Scientist: The target is a toxin from a candidate division KSB1 bacterium, possibly just one domain of it: MKKVSITPKARADLRDISRYTDQKWGRQQRFKYLKQLGDRFAFLAETPEMGKKRDEIVGAPFSYHEGRHVIFYRATAEGIEILRVLHDAMDFPRHFK

The starting design is an 84-residue minibinder: MTVEEKKDKLEELYDENLENAGKRFYALFLYIIVFAGDVEDKEDYEEKKEEFLELIEEAMEEDEEFKEAFEDKDLMEKIEEILE

This is the structural model for those sequences.
Amino acid sequence: MKKVSITPKARADLRDISRYTDQKWGRQQRFKYLKQLGDRFAFLAETPEMGKKRDEIVGAPFSYHEGRHVIFYRATAEGIEILRVLHDAMDFPRHFK
Amino acid sequence: MTVEEKKDKLEELYDENLENAGKRFYALFLYIIVFAGDVEDKEDYEEKKEEFLELIEEAMEEDEEFKEAFEDKDLMEKIEEILE
């Protein structure tokens, strides 16, 4: 079975998303949305090529749009590594490091 | 045990008791998200623990195979022991 790894930066992104959505929409909607993101991570681990290769971003990661965010990841021998989870309104080259 | 040590124990528990890798990941993912920030004190810890347990119970309600595995192996009890 394929593995999902989450970088420290992506964990911080998810923590920010968790706090923002809790404050904005409440606890139940926060965890429903985070479950949606987690389900997508698992899907991408099985089929990494479903994302779009982003050659204009350092490291040329894959991206996949889910809900209000874009998931940035790379394929690994065992599955995927989640690099960042950024709001879809962001300027990705500027915020991706 | 630290938050990270508890995470490792939960991962081991899921590896031993859940056959589906997606379900193992999801159960661990819920812990990672709830405990992603700093734990400030005992009251904050207990609140986060309760939130995590509620999410696991919700996952059991949404997935019958997940629920059956948890019930057959008494996983809620074992999780609570790890999170003491």
């Amino acid at each position: 079975m394929k593995k999902v790894s989450i970088t420290p930066k992506a964990r911080a992104d998810l923590r920010d998303i968790s706090r923002y959505t809790d404050q904005k929409w409440g606890r139940q909607q926060r965890f429903k949305y985070l479950k949606q993101l987690g389900d997508r991570f698992a899907f991408l681990a099985e089929t990494p090529e479903m994302g779009k290769k982003r050659d204009e971003i350092v490291g040329a990661p894959f991206s996949y749009h889910e809900g209000r965010h874009v998931i940035f990841y790379r394929a690994t021998a065992e599955g995927i590594e989640i690099l960042r989870v950024l709001h879809d309104a962001m300027d990705f080259p500027r915020h991706f490091k | 045990m630290t938050v990270e040590e508890k995470k490792d124990k939960l991962e081991e528990l899921y590896d031993e008791n859940l056959e589906n890798a997606g379900k193992r990941f999801y159960a661990l993912f819920l812990y990672i998200i709830v405990f992603a920030g700093d734990v400030e004190d005992k009251e904050d810890y207990e609140e986060k623990k309760e939130e995590f347990l509620e999410l696991i119970e919700e996952a059991m309600e949404e997935d019958e195979e997940f629920k059956e595995a948890f019930e057959d192996k008494d996983l809620m009890e074992k999780i609570e022991e790890i999170l003491e």

Where do they meet?

Colleague: All structures and binding outcomes here are computed predictions, not measurements. The binder's second helix lays F25, F29 and I33 across a largely hydrophobic target patch of V4, I6, L14, L34, G38 and F41. Basic residues border it, including target R27, which forms a salt bridge with binder E54. This design is our first reference, and any variant predicted to beat the reference replaces it.

Scientist: What does Y26S do?

Colleague: Y26, in the binder's second helix, rests against target K35. The swap is predicted to be harmful, and the binder can't be placed reliably. Serine is probably too short to cover the lysine's hydrocarbon stem as the ring does.

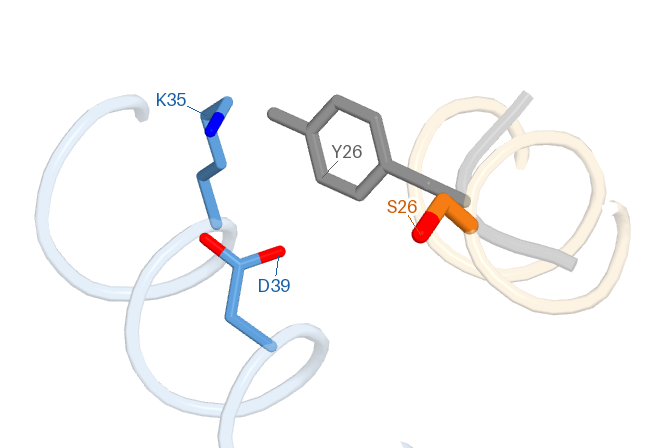
Y26S beside target K35 and D39, with the old side chain gray, the new one orange and target residues blue. Only one of the repeated predictions is pictured each time, with dashes for its possible hydrogen bonds; some don't hold up in repeat predictions, and the text doesn't count them.

Scientist: And E51R, in the third helix?

Colleague: E51 just grazes target R30. The variant comes out behind in the prediction, with no dependable placement. A positive charge facing that arginine may be repelled.

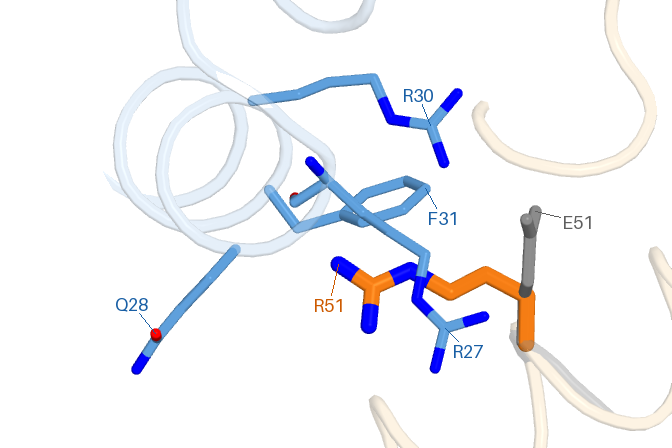
E51R laid onto the earlier pose, near target R27, Q28, R30 and F31.

Scientist: What about E51Q?

Colleague: This puts a neutral side chain of similar size near target R30. Predicted affinity is lower, and the pose is again uncertain. Both swaps remove a negative charge, which suggests that the charge helps near this basic surface.

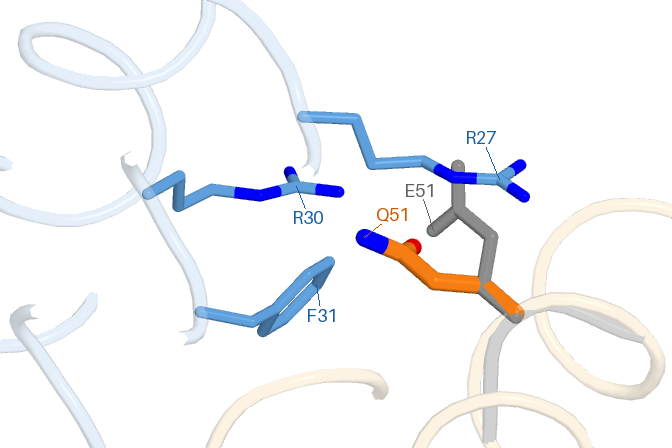
E51Q laid onto the earlier pose, near target R27, R30 and F31.

Scientist: How does K23L+F29M fare?

Colleague: Both lie in the second helix. K23 has no lasting contact, while F29 sits against target I6, L14, L34, G38 and F41. The pair is predicted to bind better and becomes the reference. M29 keeps target L14, L34 and F41, and binder L23 brushes target K35. Binder E4 gains a salt bridge to target R11, and binder Y26 and I33 reach target L34 and R15, respectively, though contacts with target M1 and G38 go. Flexible methionine may let the helix settle differently, but neither swap can be credited alone.

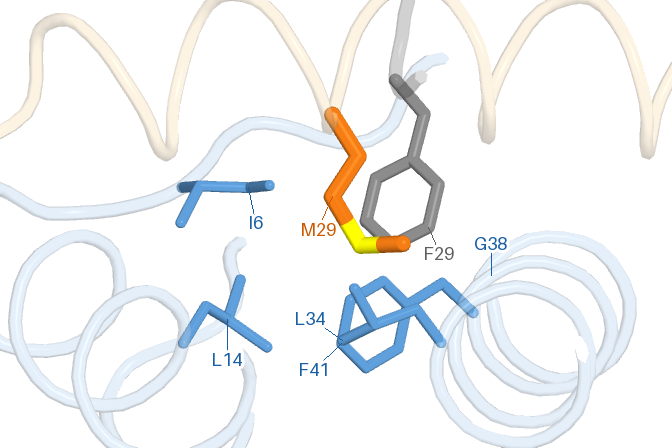
F29M among target I6, L14, L34, G38 and F41.

Scientist: What happens with I33N+A36M?

Colleague: I33 lies against target L14, R15, S18 and L34, and binder A36, in the following loop, against target R11 and R15. Predicted affinity is far lower, with no trustworthy pose. Burying polar asparagine could be costly, as could crowding methionine into an alanine's space.

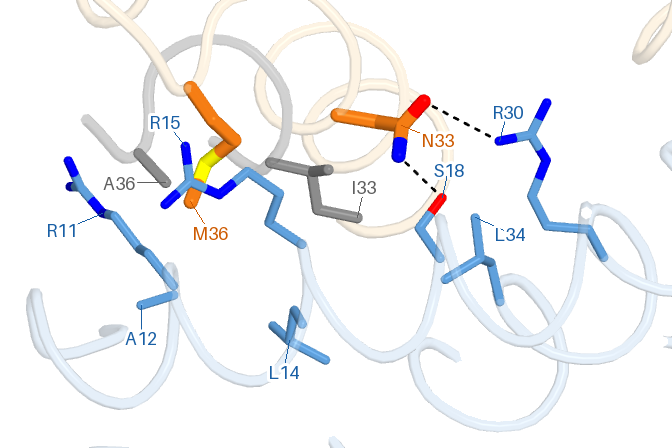
I33N+A36M with target R11, L14, R15, S18 and L34.

Scientist: And D15E+R24E?

Colleague: D15, in the first helix, has no steady partner, and R24, in the second, only skims target M1. The variant comes out far behind in the prediction and has no convincing placement. Charge reversal is the more drastic change, but these sparse contacts don't explain the result.

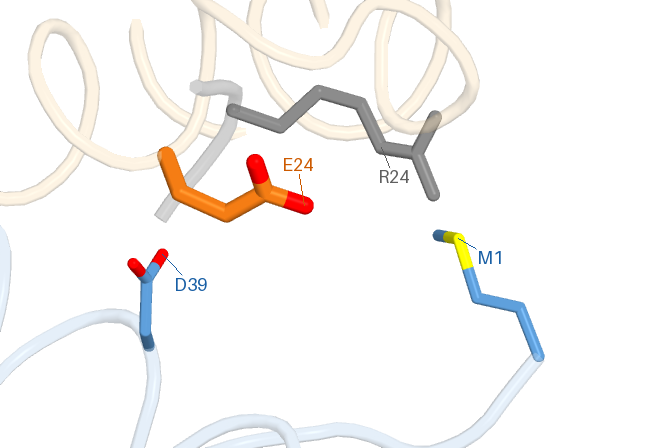
R24E laid onto the earlier pose, near target M1 and D39.

Scientist: What does M29L do?

Colleague: M29 nestles against target L14, L34 and F41. The swap is predicted to be harmless but no help, so methionine stays. Leucine touches target I6, L14 and L34 only lightly, suggesting some latitude in hydrophobic shape here.

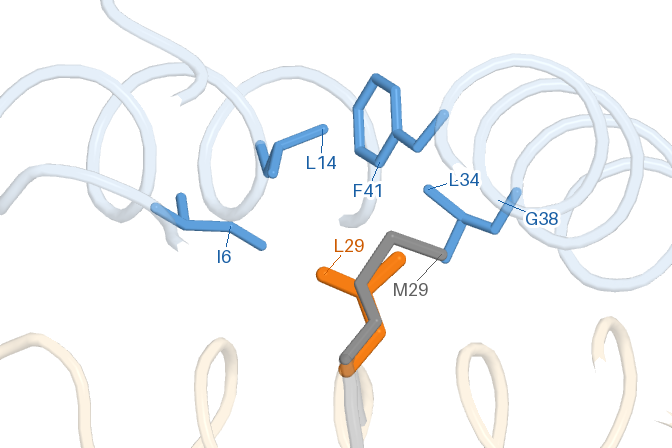
M29L among target I6, L14, L34, G38 and F41.

Scientist: How about E11Y, in the first helix?

Colleague: E11 makes no persistent contact. The variant is predicted to bind worse. Tyrosine merely brushes target M1 and K2, while binder M29 loses target F41 and binder K7 nears the like-charged target R11. The new contact may not repay the disturbance.

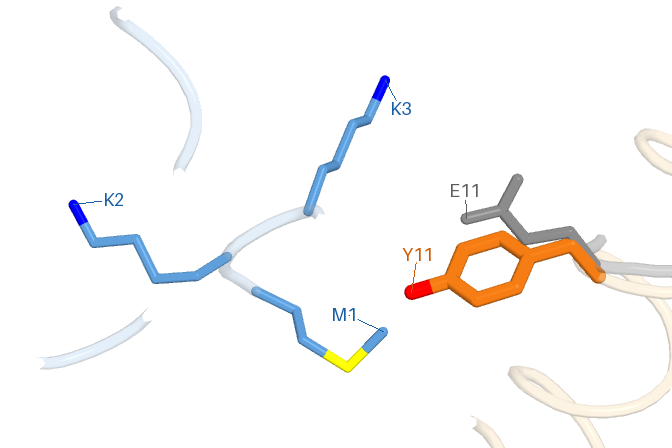
E11Y beside target M1, K2 and K3.

Scientist: And E62K, in the third?

Colleague: E62 hydrogen-bonds to target Q28 and leans on both it and target F31. Predicted affinity drops. Lysine retains only the F31 contact, plausibly because its stem can cover a ring but its tip cannot accept a hydrogen bond.

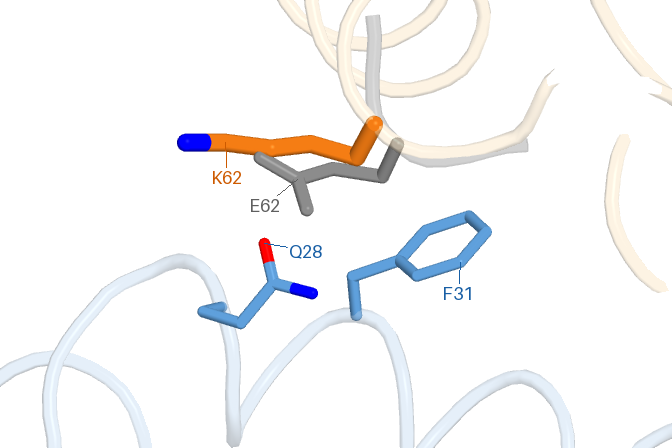
E62K beside target Q28 and F31.

Scientist: What comes of V34D+E51D?

Colleague: V34, in the binder's second helix, grazes target R15, and binder E51 has no steady contact in this reference. The pair is predicted to be harmful. D34 forms a salt bridge with target R30, while binder D51 stays unengaged. The binder shifts, losing E4's bridge to target R11 and packing on target F41 and A42. Those losses may outweigh the new bridge, though either swap could be responsible.

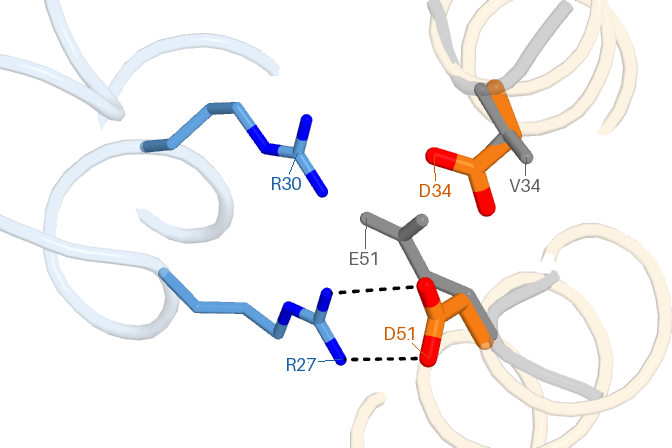
V34D+E51D near target R27 and R30, with the old binder laid onto the new pose.

Scientist: What about A59Y?

Colleague: A59, in the third helix, sits against target F31. The variant is predicted to bind far worse, and no reliable pose emerges. There is probably too little room for a second ring.

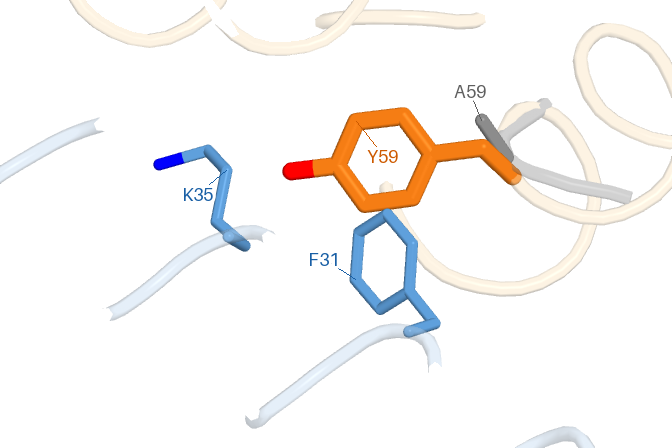
A59Y laid onto the earlier pose, near target F31 and K35.

Scientist: And E4K?

Colleague: E4 links the first helix to target R11 through a salt bridge. The swap comes out behind in the prediction. Lysine finds no stable partner, and binder M29 and A36 lose target L14 and R15, respectively. The bridge likely helps seat this side of the binder.

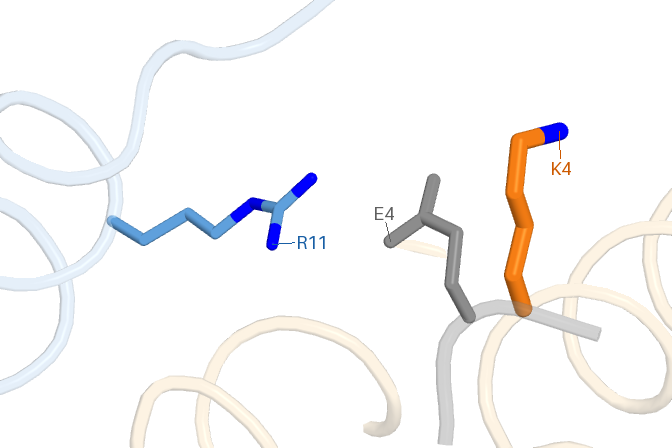
E4K beside target R11.

Scientist: How does F25L do?

Colleague: F25, in the second helix, covers target V4 and A42. The swap is predicted to be helpful and joins the reference. Leucine keeps both and adds target F41, while binder K7 now lies against target R11 despite their like charges. The smaller, branched side chain may fit this hydrophobic surface more closely than a flat ring.

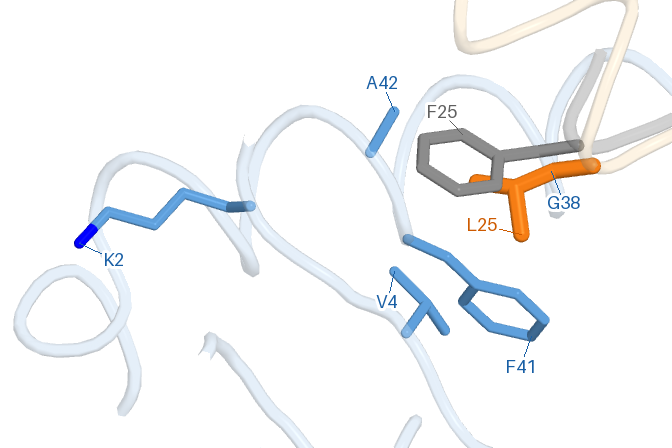
F25L among target V4, G38, F41 and A42.

Scientist: What about A36L?

Colleague: From its loop, A36 touches target R11 and R15. Predicted affinity is much lower. Leucine keeps both and adds a backbone hydrogen bond to R15, but the binder moves, losing contacts with target M1, R30 and F31. Extra bulk here seems to lever it out of position, which would also fit the variant containing A36M.

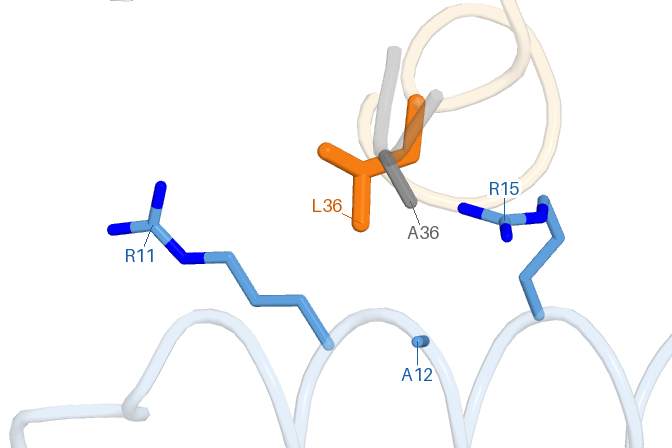
A36L beside target R11, A12 and R15.

Scientist: And E19R?

Colleague: E19 sits in the loop between the first two helices, without a regular target partner. Predicted binding is about unchanged, and the reference stands. Arginine finds no partner either, which may be why charge matters little here, although peripheral contacts with target M1 and R11 lapse.

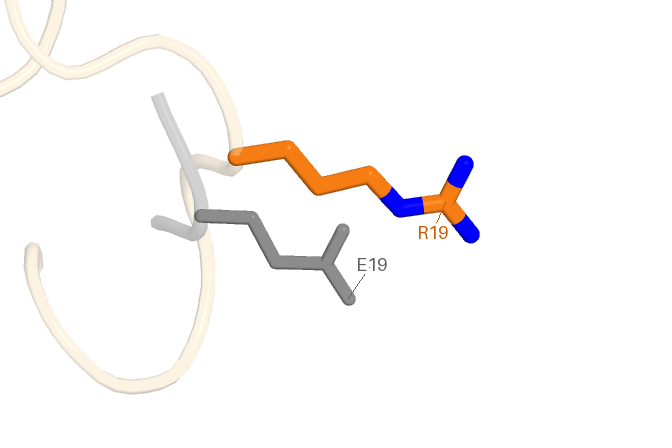
E19R, with no target residue close enough to be drawn.

Scientist: What does N20D do, next door?

Colleague: N20 also lacks a steady contact. This variant comes out far ahead in the prediction and becomes the reference. D20 lies near target D39, a like-charge pairing that can't explain the gain. Elsewhere, binder M29 adds target L37, and binder L55 and E58 close onto target F31, as binder Y26 and D63 leave that ring and E58 loses its bridge to target R30. Aspartate might favor a loop shape that seats the helices better, but that is conjecture.

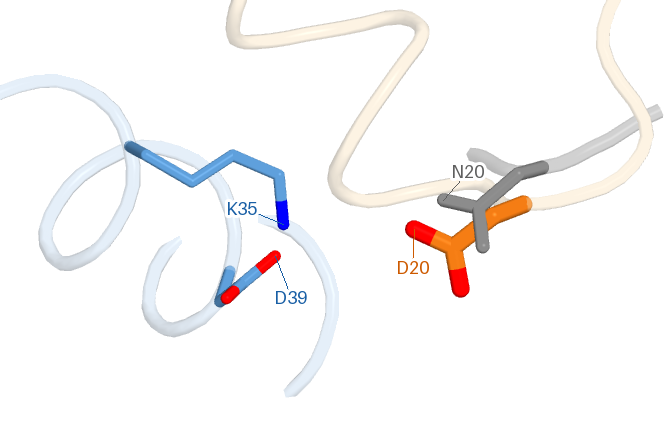
N20D near target K35 and D39.

Scientist: How about L55M?

Colleague: L55, in the third helix, presses on target F31. The swap is predicted to be very harmful. Methionine only skims target S18 and R30. Binder E58 regains its bridge to target R30, but binder E62 loses one to target R27. Leucine's branched shape probably suits the ring better.

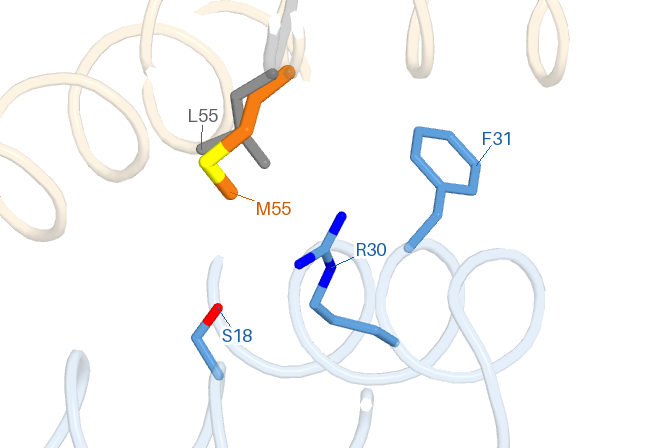
L55M near target S18, R30 and F31.

Scientist: And K7D+E61W?

Colleague: K7, in the first helix, lies against target R11, and binder E61, in the third, forms a salt bridge with target R27. The pair is predicted to bind far worse. D7 bridges to target R11, but binder E4 loses its own bridge there, and W61 finds no lasting contact. Binder M29 and L55 also lose target L37 and F31, respectively. The variant seems to trade salt bridges while loosening the packing, and the swaps' effects can't be separated.

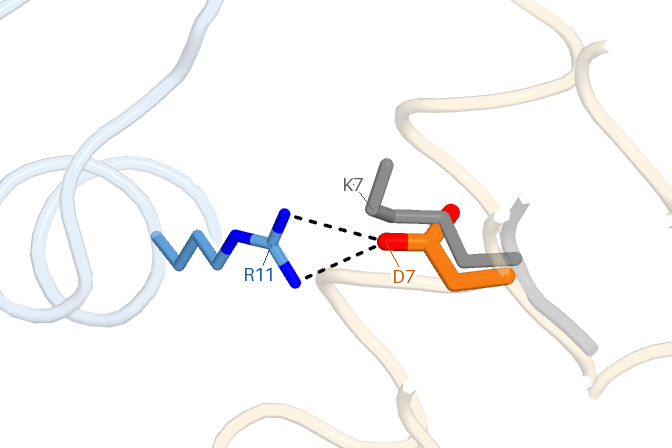
K7D beside target R11.

Scientist: What happens with A59M?

Colleague: A59 still rests on target F31. The variant falls far behind in the prediction. Methionine keeps that contact, but binder M29 loses target L37, and binder E58 replaces E61 in bridging to target R27. As with tyrosine, a larger side chain probably prevents the third helix from approaching closely.

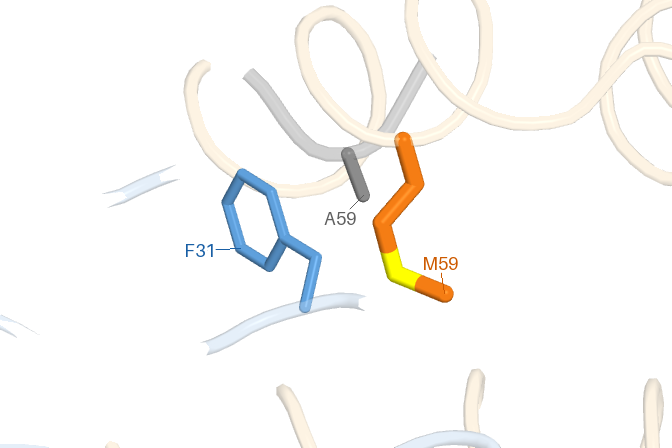
A59M beside target F31.

Scientist: Which design is best overall?

Colleague: It carries N20D+K23L+F25L+F29M and is predicted to bind far better than the start, with a confidently modelled interface: MTVEEKKDKLEELYDENLEDAGLRLYALMLYIIVFAGDVEDKEDYEEKKEEFLELIEEAMEEDEEFKEAFEDKDLMEKIEEILE

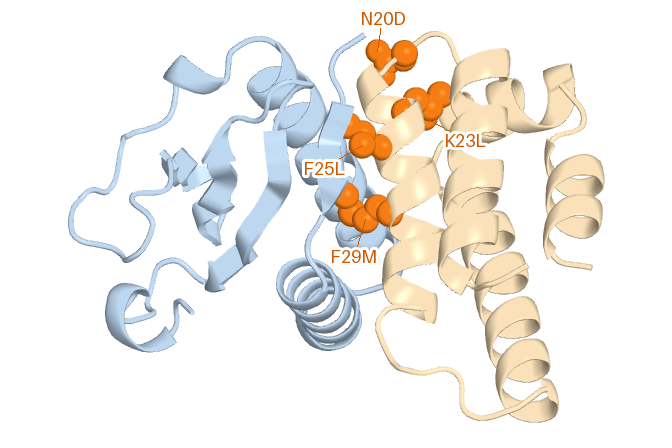
The whole final complex, with the target pale blue, the binder pale orange and side chains that differ from the start as orange spheres.

Scientist: So what does this target want from a binder?

Colleague: The predictions favor a hydrophobic second helix. That means leucine at binder position 25 against target V4, G38, F41 and A42, and methionine or leucine at binder position 29 near target L14 and L34. Binder Y26 covers target L34 and K35, and binder I33 covers target L14, R15, S18 and L34. On the third helix, branched L55 and small A59 meet target F31.

Around that core, they favor acidic side chains facing the target's arginines: binder E4 for target R11, and binder E61 and E62 for target R27. Binder D20 and E51 are preferred too, though direct contacts explain little about either.

They argue against bulk at binder positions 36 and 59, small polar replacements on the hydrophobic face, and positive charges at binder positions 4, 51 and 62. A new salt bridge or hydrogen bond is not expected to help if it costs the existing packing.